# Fitting a nanobody to a DUF6794 surface

A site that mixes charged and hydrophobic groups poses a chemical problem: a binder must cover the nonpolar surface without burying charges that lack a partner. The target here, a DUF6794 domain-containing protein from *Monoglobus pectinilyticus*, presented such a site across its helices and loops.

Target sequence: MNLYSEIENIFPTLESLFSEKDLLKFKNTRIIDLYRYHFGLGTWIRNNLIYPKDSVLCDLFIENGIEQPDDMSSFIIKLFHYYVWNKI

Starting nanobody (VHH): QVQLQESGGGLVQAGGSLRLSCAASGRLSSNSFVGWFRQAPGKEREFVATIIWGGGSTYYTDSVKGRFTISRDNAKNTVYLQMNSLKPDDTAVYYCAAVPYGLEDYSLPDAYDYWGQGTQVTVSS

In silico complex, binder last:
């Protein structure tokens, strides 16, 4: 089971959390400023996708050497930002 | 679409207590942030406390932990800030703030779409 494939599978769910306006704001956020989403979107990701018991995604992160939930959510947000950038 | 009205500010001696109220009208969801910021003269608006509407999770700036408690009343659509052991440094205008869908850091003013007019809290020594 591949970490990147599992992360890509959640992108439609993450996108659904945003209005069009909020998604445009997210798209236009500089990479250096993505920390602004840590205690909002990042908290949602940790509570819904990482902390639940027997999370496949959490296990995949640990198998790939990423053990801290804050680092897991940060990694997802960065990849999601790249995904949003590649859409019109 | 969300209107916020603060009340409960006033003058109090150091060591005293005040309870601020923020009555919300309009739509809040389980993902809403509702919180308090404060601004002293000549300073930037700073985060005090927030509550996530659906789950009731609460977050505080370090300087108020153990002294302030944020809570909500679902029936009244109202958020409270109980402020105990007040210090002169707590003197500020306190603003209620809300965002229907909390995606950005709850401690950042830019994460919030709607703001109240503010209520003055003055703590005398």
């Amino acid at each position: 089971m591949n970490l990147y494939s599992e992360i890509e599978n959640i992108f439609p769910t993450l996108e659904s959390l945003f209005s069009e306006k909020d998604l445009l704001k997210f798209k236009n956020t500089r990479i250096i400023d993505l920390y602004r989403y840590h205690f909002g979107l990042g908290t949602w990701i940790r509570n819904n996708l990482i902390y639940p018991k027997d999370s496949v995604l959490c296990d995949l992160f640990i198998e790939n050497g990423i053990e801290q939930p804050d680092d897991m959510s940060s990694f997802i947000i960065k990849l999601f930002h790249y995904y949003v950038w590649n859409k019109i | 679409q969300v209107q916020l009205q603060e009340s409960g500010g006033g003058l109090v001696q150091a060591g005293g207590s005040l309870r601020l109220s923020c009555a919300a009208s309009g739509r809040l969801s389980s993902n809403s942030f509702v919180g308090w910021f404060r601004q002293a003269p000549g300073k930037e608006r700073e985060f005090v406390a927030t509550i996530i509407w659906g789950g009731g999770s609460t977050y505080y700036t370090d300087s108020v932990k153990g002294r302030f408690t944020i809570s909500r009343d679902n029936a009244k659509n109202t958020v409270y800030l109980q402020m105990n052991s007040l210090k002169p440094d707590d003197t500020a205008v306190y603003y209620c703030a809300a965002v229907p869908y909390g995606l950005e850091d709850y401690s950042l003013p830019d994460a919030y779409d709607y703001w109240g007019q503010g209520t003055q809290v003055t703590v005398s020594s």

Numbering is sequential along each chain rather than by an antibody scheme. The target site included hydrophobic L17, F18, Y37, F39 and L41, basic K25 and R36, and acidic D22. The binder approached mainly through its third complementarity-determining region, CDR3.

All structures and binding effects reported here were predicted, not measured. Each round made substitutions in the best binder so far, termed the baseline, and only improvements were carried forward.

## 1. N31->R

N31, in CDR1, had no steady target contact. Benchmarked against the starting baseline, the variant ranked higher for predicted binding and replaced it. R31 lay against target L17 and hydrogen-bonded to its backbone, while binder D110 gained a backbone hydrogen bond to target K25. Arginine's length probably bridged a gap that asparagine could not.

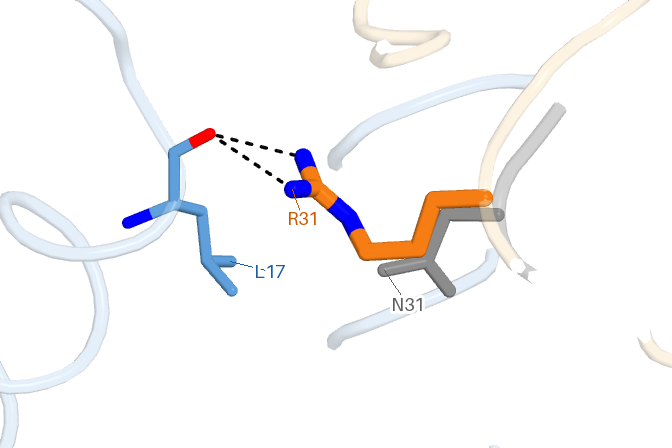
N31->R beside target L17, with the old side chain gray, the new one orange and target residues blue. Dashes in these pictures mark polar contacts in a single prediction; some don't hold up in repeat predictions, and the text doesn't count them.

## 2. D105->P/D110->S/D113->K

In CDR3, D105 touched target F39 and shared a backbone hydrogen bond with R36. D110 bonded to target K25 and R36, and D113 paired with target K21 near D22. The variant's predicted affinity sank far below the baseline. No reliable pose emerged, plausibly because salt bridges were removed and proline cannot donate a backbone hydrogen bond.

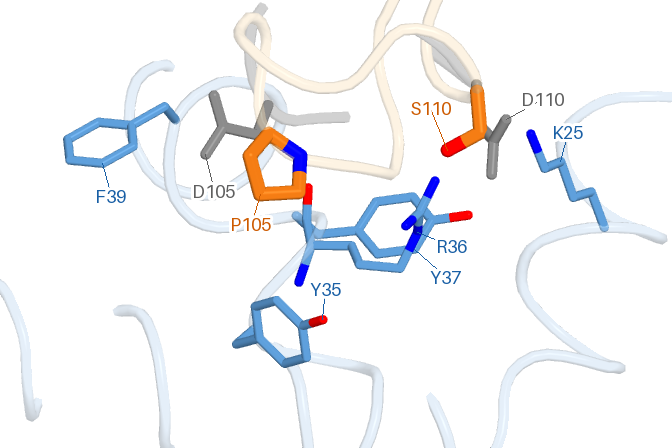
D105->P/D110->S overlaid on the baseline pose, near target K25, R36 and F39.

## 3. E104->W/D105->W/L108->D

In CDR3, E104 formed salt bridges with target K25 and R36, while D105 and L108 also contacted that arginine. One would expect this variant to bind far more weakly than the baseline. Its placement was uncertain; adjacent tryptophans may have crowded a region suited to carboxylates.

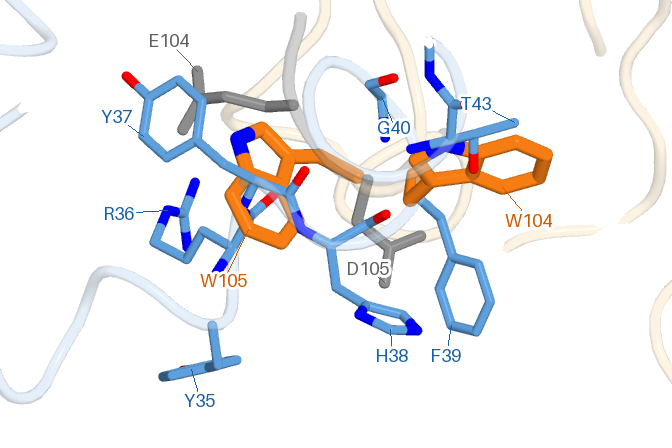
E104->W/D105->W overlaid on the baseline pose, near target R36, Y37 and F39.

## 4. Y101->L

Y101, in CDR3, only grazed target D22. With leucine in the sequence, predicted affinity was essentially unchanged, and tyrosine stayed. L101 brushed target L17, S19 and D22, and binder D113 no longer lay near D22's like charge. These differences were apparently too small to matter.

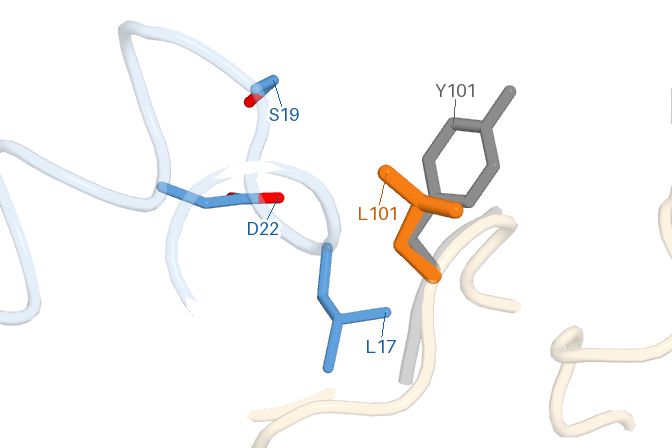
Y101->L beside target L17, S19 and D22.

## 5. V99->A/L108->P/D110->S

V99, in CDR3, lacked steady target contact, whereas L108 rested on target R36 and D110 paired with its charge. According to the structural model, these substitutions greatly decreased binding. New contacts could not be assigned, but lost support around that arginine was a plausible cause.

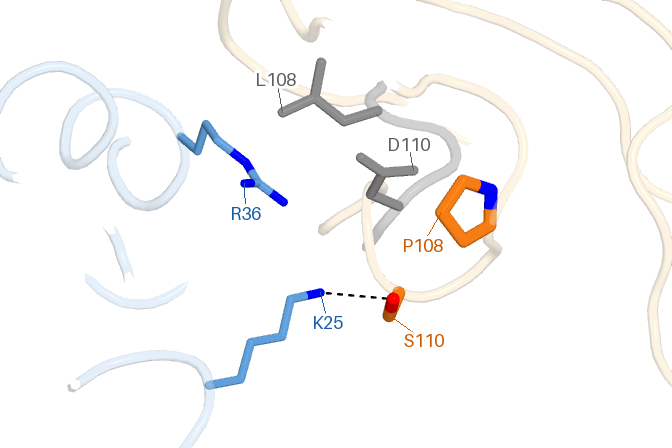
L108->P/D110->S beside target K25 and R36.

## 6. R31->N/Y101->L/D110->S

R31 held target L17, Y101 skimmed target D22, and D110 engaged target K25 and R36. Relative to the baseline, computed affinity was sharply lowered, with no dependable pose. Since N31 and L101 had each been accommodated before, suspicion fell on losing D110, although that substitution was not isolated.

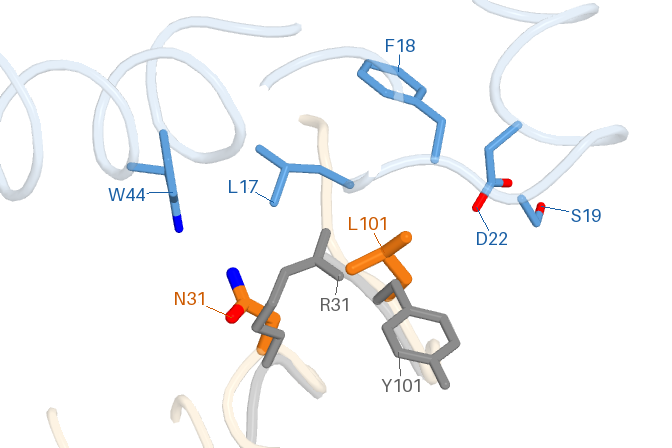
R31->N/Y101->L overlaid on the baseline pose, near target L17, S19 and D22.

## 7. P109->L

P109, in CDR3, made no persistent target contact. The variant ranked far below the baseline for predicted binding and could not be placed reliably. Contacts did not explain this; proline's rigid ring may have oriented its binder neighbours, L108 and D110.

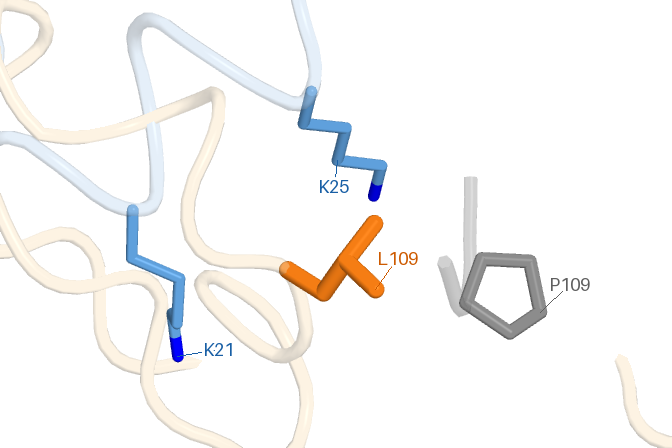
P109->L overlaid on the baseline pose, near target K21 and K25.

## 8. P100->L

P100, also in CDR3, likewise lacked steady target contact. The variant's predicted affinity stayed about level with the baseline, which was retained. L100 gained no contact, and the loop apparently did not depend on this proline.

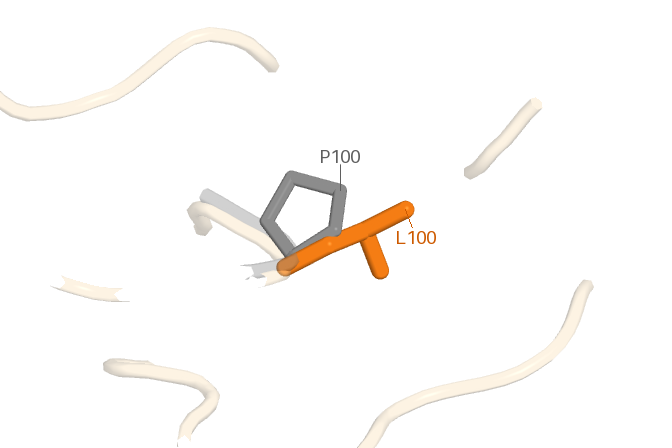
P100->L, with no target residue close enough to draw.

## 9. R31->D/E104->I/L108->Y

R31 bonded to target L17, E104 paired with target K25 and R36, and L108 leaned on that arginine. Much weaker binding than the baseline's was expected of this variant. Its pose was unresolved, perhaps partly because isoleucine could not compensate the target's positive charges.

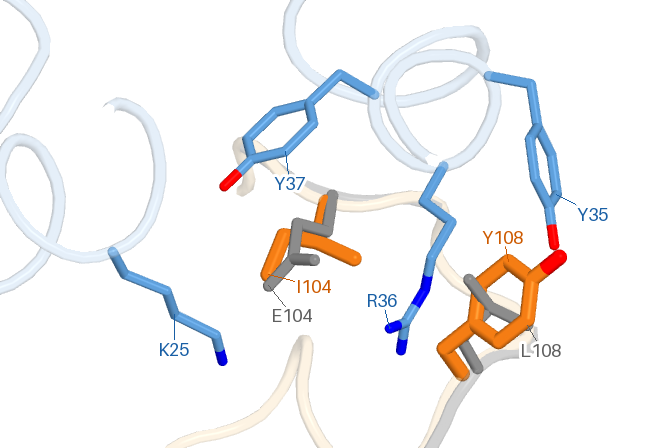
E104->I/L108->Y beside target K25, R36 and Y37.

## 10. F33->I

F33, in CDR1, touched target F39 and G40 only lightly. Once isoleucine was in place, predicted affinity was far lower, and no convincing complex emerged. Such light contacts hardly explained the loss; the aromatic ring may instead have braced the binder's loops.

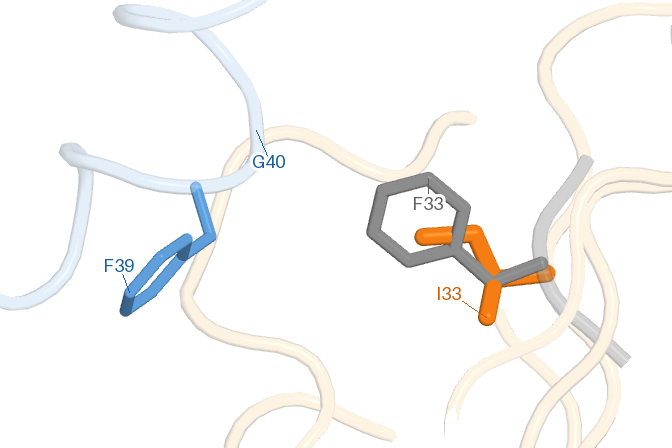
F33->I beside target F39 and G40.

## 11. R31->N/G102->L/E104->G

R31 contacted target L17, G102 in CDR3 grazed target G40, and E104 bridged target K25 and R36. In the structural model, the substitutions strongly decreased binding and left the pose uncertain. Lost polar bonds, added bulk at position 102 and greater flexibility at 104 could all have contributed.

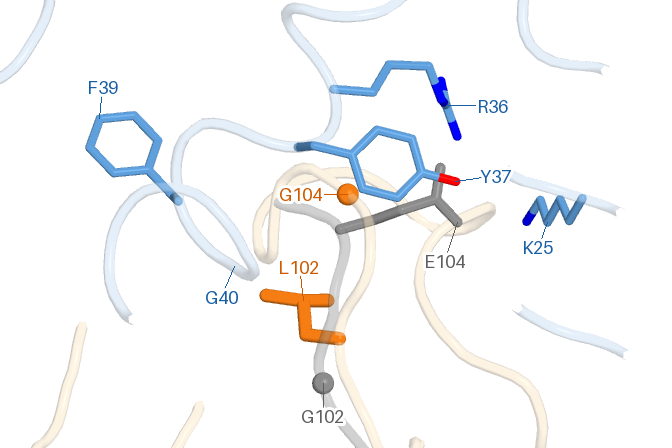
G102->L/E104->G overlaid on the baseline pose, near target K25, R36 and G40.

## 12. Y101->L/Y106->P

Y101 brushed target D22, and Y106, also in CDR3, rested against target F39. Relative to the baseline, predicted affinity was raised, and both substitutions were carried forward. L101 lightly touched target L17, S19 and D22; P106 only grazed target F39, against which binder D105 no longer packed. Because Y101->L alone had been neutral, the comparison implicated proline, at least alongside L101. Contacts did not explain the gain, which may have reflected a stiffer loop.

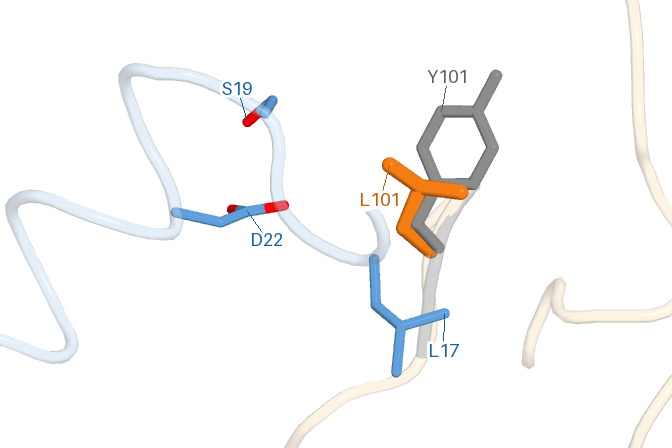
Y101->L beside target L17, S19 and D22.

## 13. E104->D/D110->G

E104 and D110 both engaged target K25 and R36. Benchmarked against the new baseline, the variant ranked far lower for predicted binding, without a trustworthy pose. Aspartate kept the charge at 104 but may have lacked the reach, while glycine removed the charge at 110; the effects could not be separated.

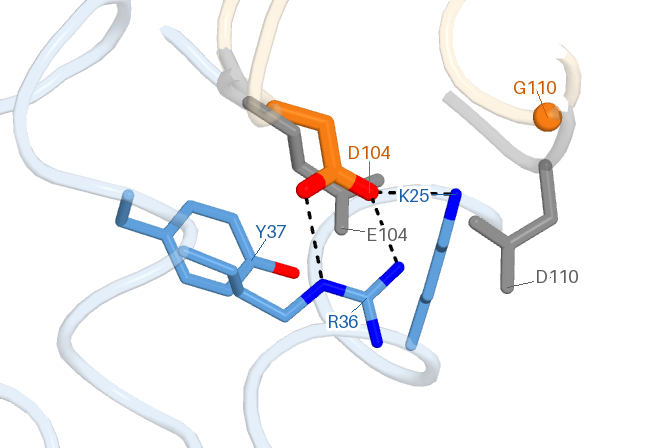
E104->D/D110->G beside target K25, R36 and Y37.

## 14. R31->L/L108->Y/D110->Y

R31 bonded to target L17, while L108 and D110 both met target R36. The variant's computed affinity fell far below the baseline. Its contacts were indeterminate, but leucine's side chain could not replace arginine's hydrogen bond, and the tyrosines probably brought bulk where charge was useful.

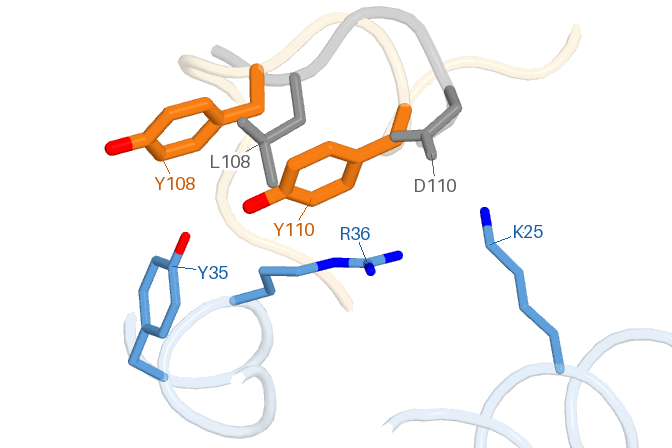
L108->Y/D110->Y beside target K25, Y35 and R36.

## 15. R31->L/L103->M

R31 lay against target L17, and L103, in CDR3, nestled among target F18, D22, Y37 and L41. One would expect far weaker binding than with the baseline. No clear pose was found. Flexible methionine may have fitted less well than branched leucine, although losing R31 confounded the comparison.

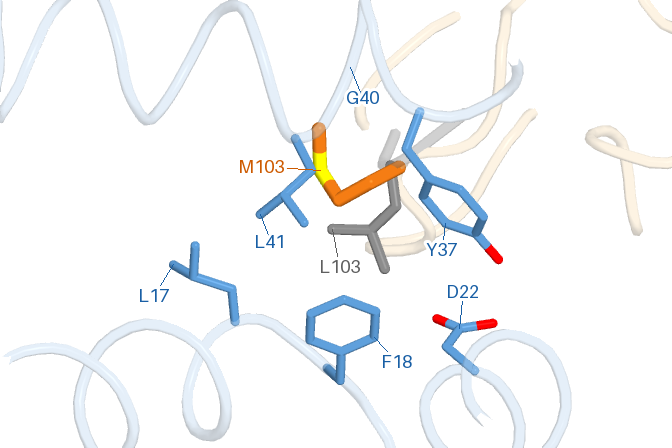
L103->M overlaid on the baseline pose, near target F18, D22, Y37 and L41.

## 16. L103->S/D105->I/P106->F

L103 and D105 made backbone hydrogen bonds with target L41 and R36, respectively, and P106 skimmed target F39. With these substitutions in place, modelled affinity was much lower and the pose undefined. Serine probably underfilled leucine's hydrophobic niche, while the other substitutions may have disturbed the backbone pairing.

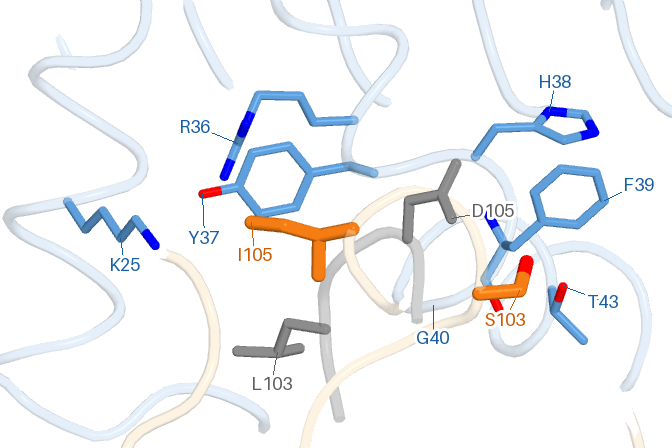
L103->S/D105->I overlaid on the baseline pose, near target R36, Y37 and F39.

## 17. I52->T/G55->S/P100->L

I52 and G55, in CDR2, and P100 all lacked steady target contact. According to the structural model, the substitutions increased binding, and the variant became the baseline. The new residues made no steady contact either, leaving the gain unexplained. P100->L had been neutral on an earlier baseline, hinting at an indirect effect of CDR2, but no single substitution could be credited.

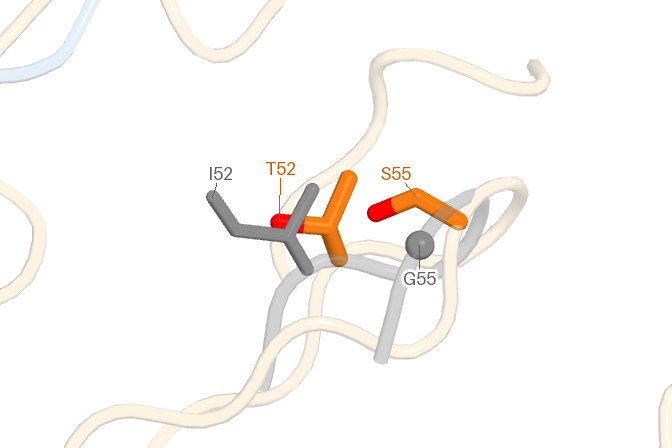
I52->T/G55->S, with no target residue close enough to draw.

## 18. E104->V/D105->W

E104 paired with target K25 and R36 and lay against Y37, while D105 bonded to the backbone of target R36. Relative to the baseline, predicted affinity was greatly lowered. No secure pose remained, plausibly because hydrophobic side chains had replaced acids beside a basic patch.

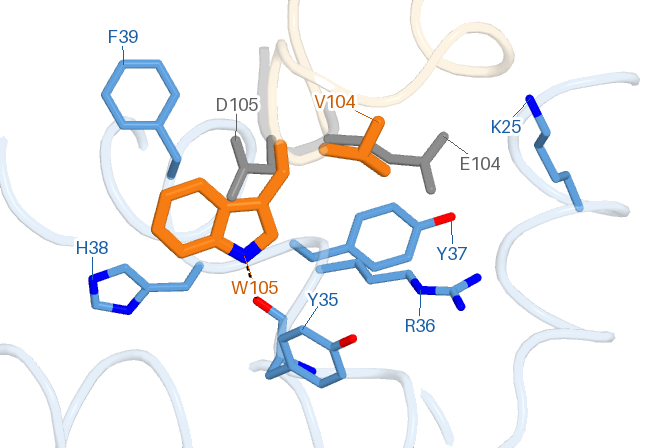
E104->V/D105->W beside target K25, R36, Y37 and F39.

## The resulting design and the target's preferences

The best design came from round 17 and carried N31->R/I52->T/G55->S/P100->L/Y101->L/Y106->P. It ranked far above the starting nanobody for predicted binding, with moderate confidence in its modelled interface.

Final sequence: QVQLQESGGGLVQAGGSLRLSCAASGRLSSRSFVGWFRQAPGKEREFVATITWGSGSTYYTDSVKGRFTISRDNAKNTVYLQMNSLKPDDTAVYYCAAVLLGLEDPSLPDAYDYWGQGTQVTVSS

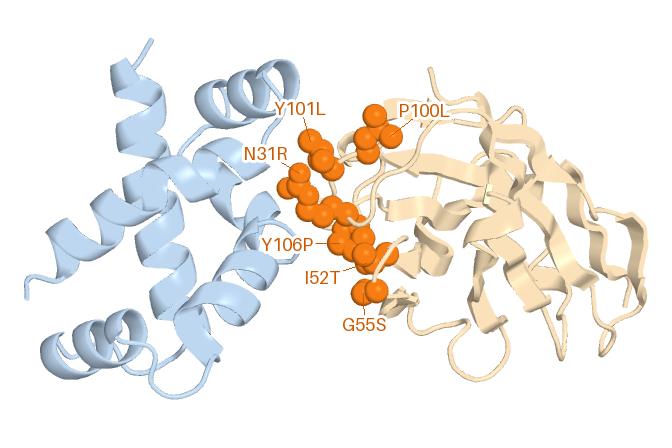
The final complex, with the target pale blue, the binder pale orange and side chains differing from the start as orange spheres.

The predictions favored a binder that answered each part of the site in kind. Leucine at 103 filled the niche formed by target F18, D22, Y37 and L41, and the backbones of 103 and 105 paired with the target's. Glutamate at 104 and aspartate at 110 met target K25 and R36, supported by leucine at 108. Arginine at 31 supplied a long hydrogen-bond donor to target L17. Of these positions, only 31 was varied alone, so the other preferences rested on contacts and combined substitutions.

The predictions also favored keeping binder F33 and P109 and placing proline at 106, probably for loop shape, whereas 100 and 101 tolerated leucine. They argued against combinations that stripped the acids from CDR3, replaced L103 or put bulky aromatics beside the basic patch, and against assuming that a residue with little target contact was free to change.